The starting design was a 115-residue nanobody, modelled against a largely helical surface of a CopG-family ribbon-helix-helix protein from Flavobacterium.

Target sequence: MKTVILNVRVSEETRDALIEESSNKGISISENIRAILSNHIKEDIDEENTDFSAFANGFYNSNEFLYLITWIYDKKGQPQDNSEKHILIELKNILLRVIKDNALPKHLIEEFENVLVDLIRVINQYNPGNNQFKFCKLFENESFDYSGFSAHIASKGSITRIYI

Starting nanobody: QVQLQESGGGLVQPGGSLRLSCAASGSISSLILVGWYRQPPGKQREWVATILSSGSLFYADSVKGRFAISRDNAKNTVYLQMNDLKPEDTAVYYCNALDPDTDSWGQGTQVTVSS

Folding the sequences together gives this model.
Amino acid sequence: MKTVILNVRVSEETRDALIEESSNKGISISENIRAILSNHIKEDIDEENTDFSAFANGFYNSNEFLYLITWIYDKKGQPQDNSEKHILIELKNILLRVIKDNALPKHLIEEFENVLVDLIRVINQYNPGNNQFKFCKLFENESFDYSGFSAHIASKGSITRIYI
Amino acid sequence: QVQLQESGGGLVQPGGSLRLSCAASGSISSLILVGWYRQPPGKQREWVATILSSGSLFYADSVKGRFAISRDNAKNTVYLQMNDLKPEDTAVYYCNALDPDTDSWGQGTQVTVSS
């Protein structure tokens, strides 16, 4: 394999921490940096294979997924909903796809399951202009984990940025 | 296409119990969810309980603590155990199986709670 040289600027604090850590391990700073980078990439690849295969298909960047996420965040703290029934059915179909693909981490899939059940309830008891959702109520058990999902998206970069 | 058949309905006195079954023509383990709904006389159909393929369970507030939904994947059957039945539980009970390509309903089973 061909190798390359990467040049990066680091703080003196980071450099000194790497020197100390390398000395404690009994290896060179270069060996330690290579091990840290290799281990980080290996962990991301192992955990990310399921996530990346879904995102490689573009679903995470799709207008469909963005529409769902925008709606979930628009509902944050706003349990009343004036949507027409066909809009709610469209959102249900997107949710079914998210759950069936099962490409997100399990704890996020469980959050989407909670939204799906609440959405199906509202669709089957549809009250024009006055639907009440439960998943979006703030500070309640069983509510969607808005902070956890936002943290997950931030850890993946800004590809699917949601303005809240 | 998954076909669903409900059974186990009947006449029962208040405080009694019934167990409804929803038998599927195909594997239910591949479906996202199976739900129970009911339509009381002269009223709109309402949601009762849902079991997801993950095993997660959800109940309407009106039945929590009295009804229990469960699944037997080997028999392709979903159950609704109904305890402490009340006259307001009188309805036709339907099961529904849901997946991206499937939205199947059974024909319903009558439950009547009367003294």

The binder's CDR1 and CDR3 loops covered target Leu96, Ile99, Lys100, Leu116 and Ile120. CDR2 lay against target Glu113, Asn114 and Val117, while the framework extended the interface to target Arg121, Asn124, Gln125 and Lys134. All structures and binding outcomes described here were computed, not measured. Each trial was compared with the baseline, the best design up to that point.

The first swap, T102I, replaced a CDR3 threonine that had no lasting contact with the target. The variant was superior by the score and became the baseline. Ile102 made no lasting contact either, so the interface offered no explanation.

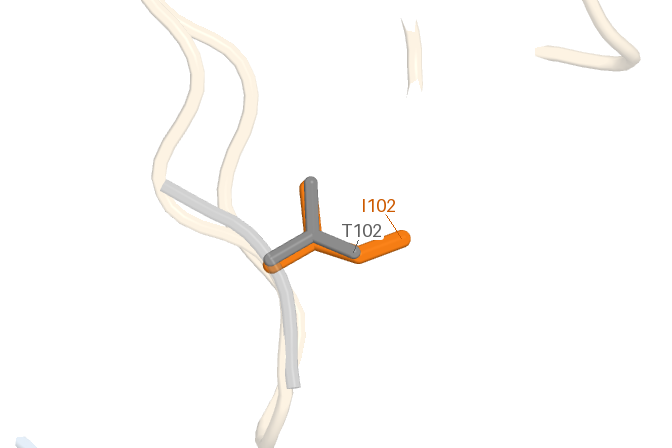
The T102I swap, with the old side chain gray and the new one orange; target residues, blue in the close-ups, are too distant to appear here. These views use one predicted model apiece and draw its polar contacts as dashes; only those that persist from model to model count as bonds in the text.

Trial 2 made S56R in CDR2, where the serine only grazed target Glu113. The modelled interaction became much stronger, and the swap was kept. Arg56 formed a salt bridge with Glu113, rested against target Glu110, and hydrogen-bonded to that residue's backbone and to target Asn114. Its length and positive charge probably suited an acidic patch that serine could hardly reach.

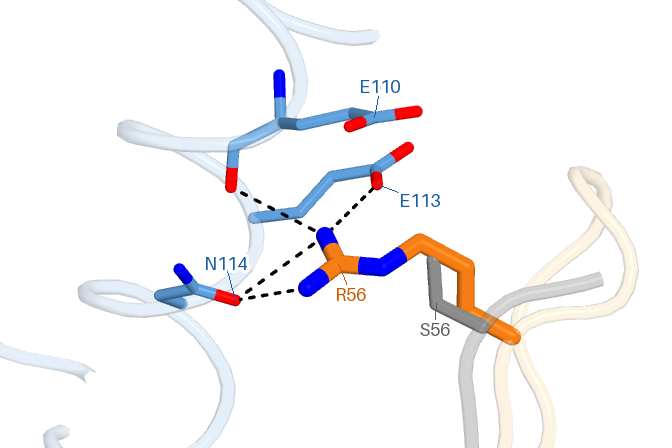
S56R beside target Glu110, Glu113 and Asn114.

Trial 3 paired S54A with R56S, replacing a serine that brushed target Glu113 and the arginine that engaged the patch around it. The predicted loss was large. Neither new residue held a contact with the target. Removal of the arginine was the likely cause, given trial 2, although S54A was not tested alone.

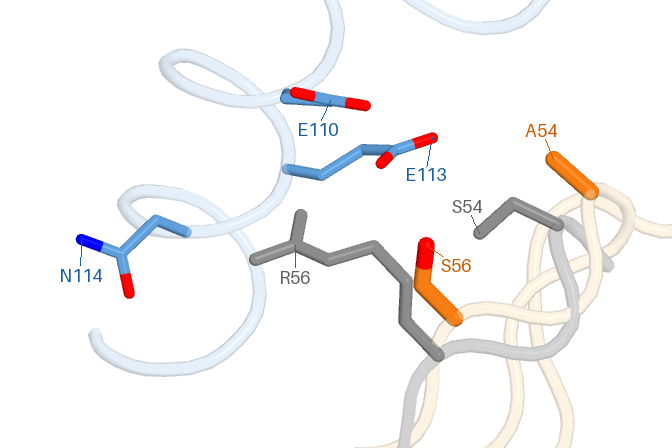
S54A and R56S with target Glu110, Glu113 and Asn114.

In trial 4, P100Y changed a CDR3 proline that lay against target Leu96, Arg97 and Lys100. The swap was predicted to be tolerated, but without a gain it was not kept. Tyr100 touched only Lys100, and CDR1 lost its contacts with target Ile99 and Lys100. New hydrogen bonds to target Asn124 may have compensated.

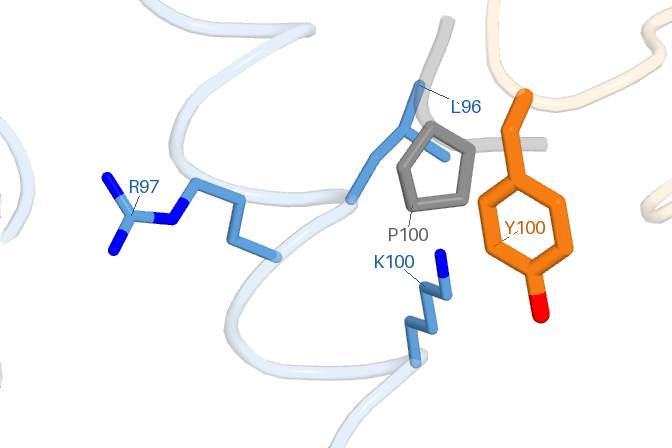
P100Y near target Leu96, Arg97 and Lys100.

Trial 5 combined F58R and D103F. In the baseline, binder Phe58 touched target Val117, and binder Asp103 formed a salt bridge with target Lys92. The pair was far inferior by the score. Arg58 retained Val117 and added a hydrogen bond to target Asn114 and a salt bridge to target Glu142, while Phe103 exchanged Lys92 for target Ile120 and Ile123. Losing the ring at 58 or the charge at 103 may have outweighed these additions.

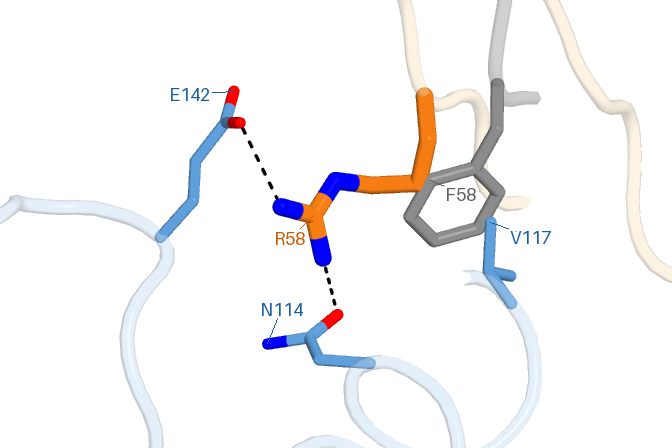
F58R with target Asn114, Val117 and Glu142.

D99W, in trial 6, replaced the CDR3 aspartate that formed a salt bridge with target Lys100. The modelled interaction was essentially unchanged. Trp99 found no steady partner, which suggested that the bridge was dispensable or was offset by new framework hydrogen bonds.

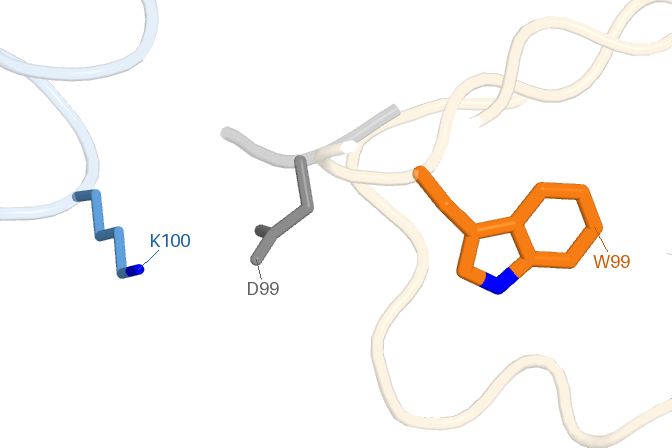
D99W beside target Lys100.

Trial 7 applied P100A to the proline resting on target Leu96, Arg97 and Lys100. Neither a gain nor a loss was predicted. Ala100 merely brushed Leu96, so the proline's packing again appeared replaceable.

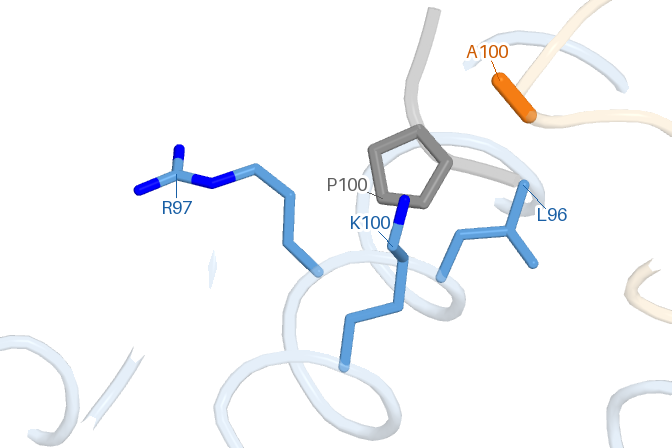
P100A with target Leu96, Arg97 and Lys100.

In trial 8, S30E altered a CDR1 serine whose backbone hydrogen-bonded to target Lys100. The variant was level with the baseline by the score. Glu30 kept the bond, presumably because a main-chain contact depends little on the side chain.

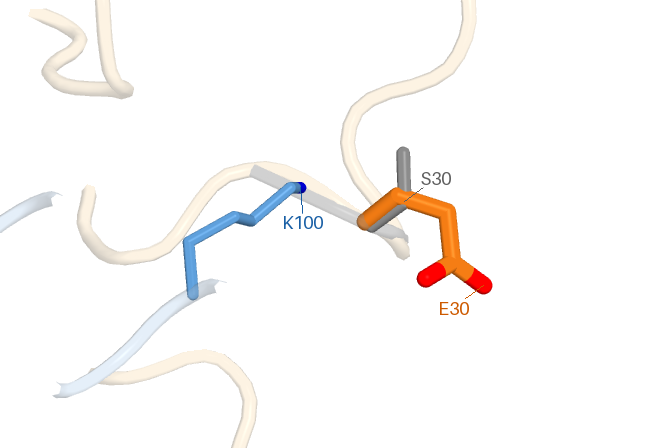
S30E next to target Lys100.

Trial 9 introduced L98K at a CDR3 leucine that leaned on target Ile120. This swap was predicted to be tolerated. Lys98 touched target Leu96 and Ile120, although it brought a like charge near target Lys92. The hydrocarbon stem of lysine may have stood in for leucine.

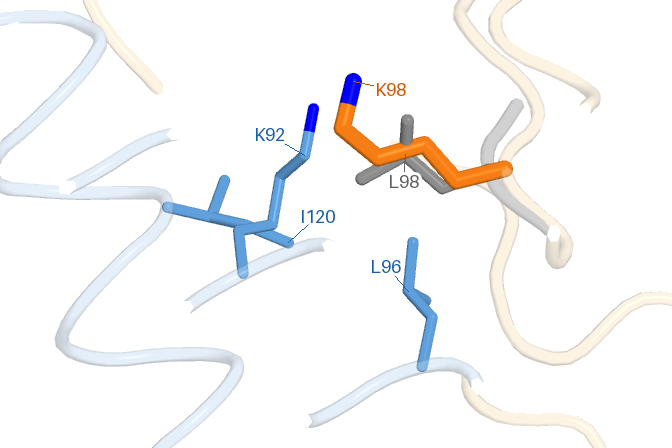
L98K among target Lys92, Leu96 and Ile120.

Trial 10, L98F, put an aromatic ring in place of the same leucine on target Ile120. The modelled interaction weakened. Phe98 contacted target Lys92, Leu96 and Ile120, but the framework lost contacts with target Gln125 and Tyr126. Accommodating this particular ring may have shifted the binder.

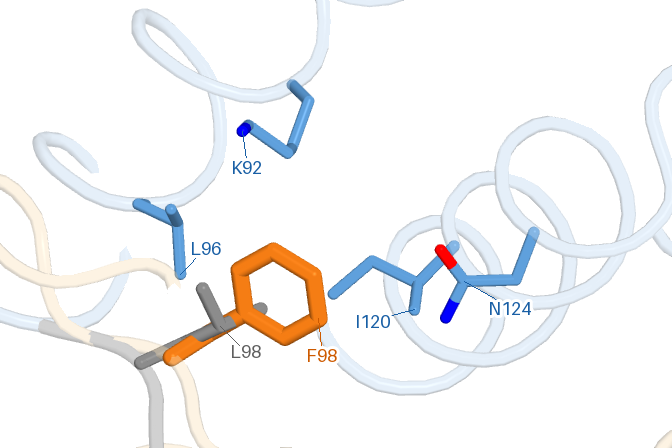
L98F with target Lys92, Leu96, Ile120 and Asn124.

With L98W, trial 11 placed a still larger ring at the contact with target Ile120. The prediction was about the same as for the baseline. Trp98 touched target Lys92 and Ile120, and binder Asn96 gained a hydrogen bond to target Asn124. Bulk alone therefore could not explain the phenylalanine result, and leucine remained in place.

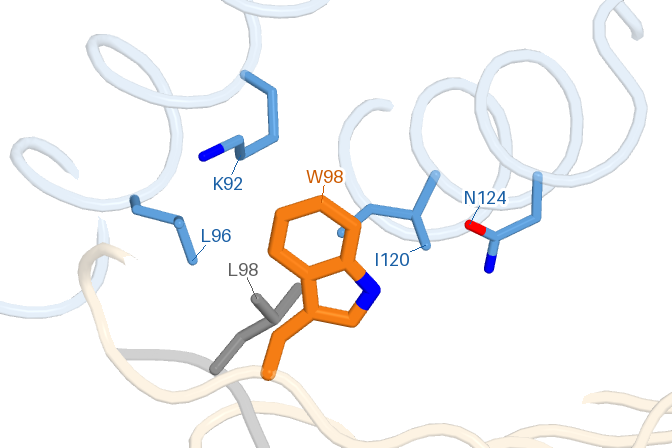
L98W with target Lys92, Leu96, Ile120 and Asn124.

Trial 12 made I32L in CDR1, where the isoleucine sat against target Leu96, Ile99 and Lys100. The modelled interaction held steady. Leu32 lost Lys100 but kept the hydrophobic partners, which was apparently enough.

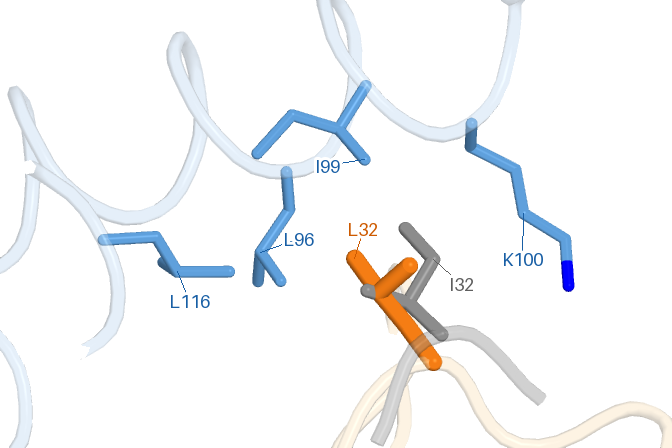
I32L near target Leu96, Ile99, Lys100 and Leu116.

I32F, in trial 13, enlarged the same side chain over target Leu96, Ile99 and Lys100. It too was predicted to be tolerated, and the baseline stayed. Phe32 touched target Leu96, Ile99 and Leu116, suggesting that this patch accepted nonpolar groups of several shapes.

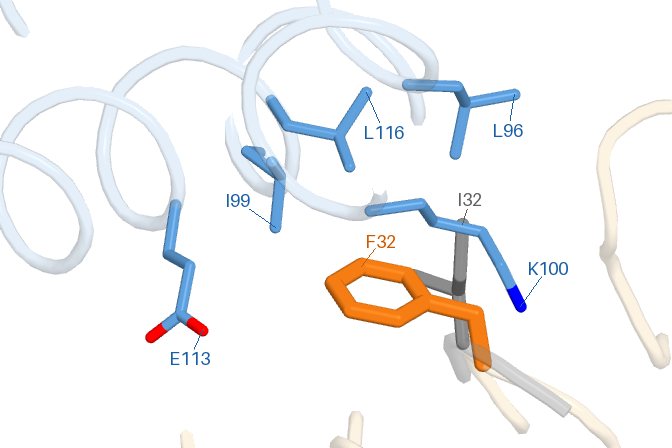
I32F with target Leu96, Ile99, Lys100, Glu113 and Leu116, the old binder overlaid on the new pose.

In trial 14, L52H replaced a CDR2 leucine lying against target Glu113 and Val117. The swap was predicted to be severely damaging. The binder could not be placed reliably, so no new contacts could be read. A polar imidazole was plausibly a poor substitute for leucine beside Val117.

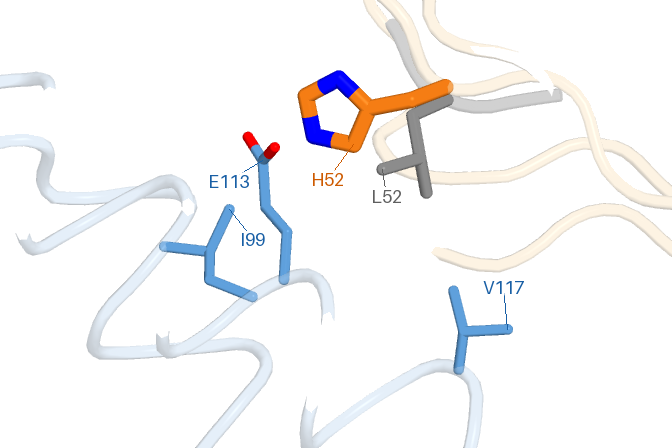
L52H with target Ile99, Glu113 and Val117.

Trial 15 joined L33I and D103E. Binder Leu33 had touched target Leu116 and Ile120, and binder Asp103 had paired with target Lys92. The variant was inferior by the score. Both new residues kept those partners, so the contacts did not explain the loss, and neither swap could be singled out.

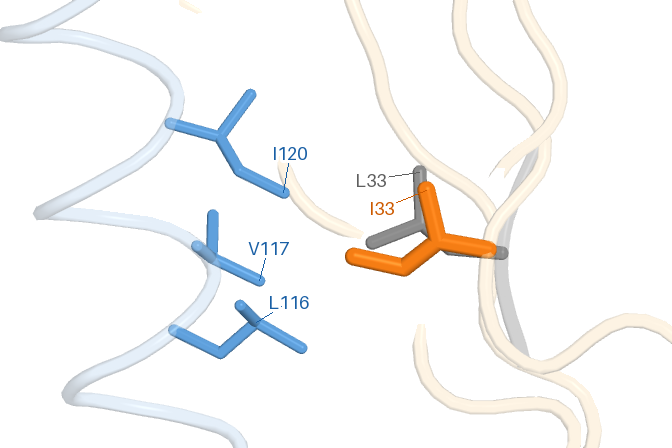
L33I beside target Leu116, Val117 and Ile120.

Trial 16 combined I32V, at the contact with target Leu96, Ile99 and Lys100, and L52F, at the contact with target Glu113 and Val117. The pair was predicted to be advantageous, and both swaps entered the baseline. Val32 kept its partners, while Phe52 kept its own and also reached target Leu116. Broader hydrophobic packing was a plausible reason, although neither swap was tested alone.

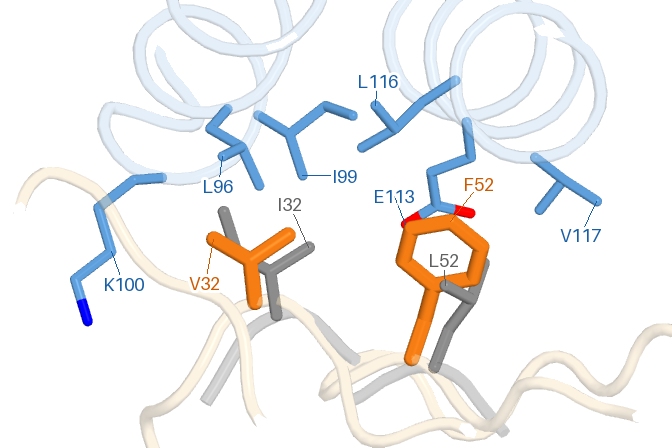
I32V and L52F with target Leu96, Ile99, Lys100, Glu113, Leu116 and Val117.

Trial 17 made F52D and P100W, replacing the ring on target Glu113, Leu116 and Val117 and the proline on target Leu96, Arg97 and Lys100. The modelled interaction became far weaker. Asp52 lost the packing and set a negative charge near Glu113, while Trp100 touched target Leu96, Ile99 and Lys100. Earlier single swaps made position 52 the likelier cause, without excluding a cost from the tryptophan.

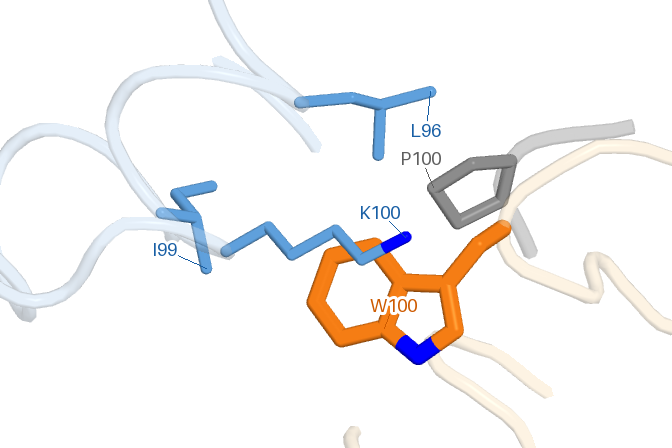
P100W with target Leu96, Ile99 and Lys100, the old binder overlaid on the new pose.

The best design was that of trial 16, carrying I32V, L52F, S56R and T102I. It was far superior to the start by the score, and its interface was predicted with confidence.

Final nanobody: QVQLQESGGGLVQPGGSLRLSCAASGSISSLVLVGWYRQPPGKQREWVATIFSSGRLFYADSVKGRFAISRDNAKNTVYLQMNDLKPEDTAVYYCNALDPDIDSWGQGTQVTVSS

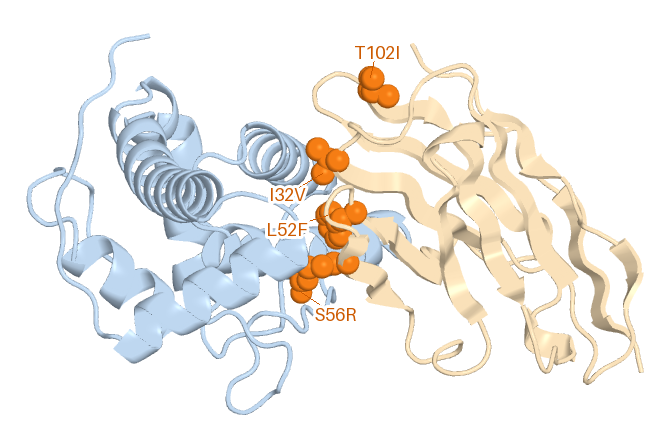
The whole final complex, with the target pale blue, the binder pale orange and the side chains changed from the start as orange spheres.

Against this target, the predictions were clearest for CDR2. They favored arginine at binder position 56, reaching target Glu110, Glu113 and Asn114, and a hydrophobic residue at position 52, against target Val117. The best combination had Phe52 with Val32, although position 32 accepted several nonpolar side chains. Binder Ile102 was also favored, for no visible reason, whereas positions 30, 99 and 100 tolerated their single swaps, and nothing tried improved on Leu98.

The predictions argued against serine at binder position 56, histidine or probably an acid at 52, and phenylalanine at 98. On the less direct evidence of paired swaps, they also favored keeping binder Leu33 and Phe58 on the hydrophobic face formed by target Leu116, Val117 and Ile120, and binder Asp103 opposite target Lys92.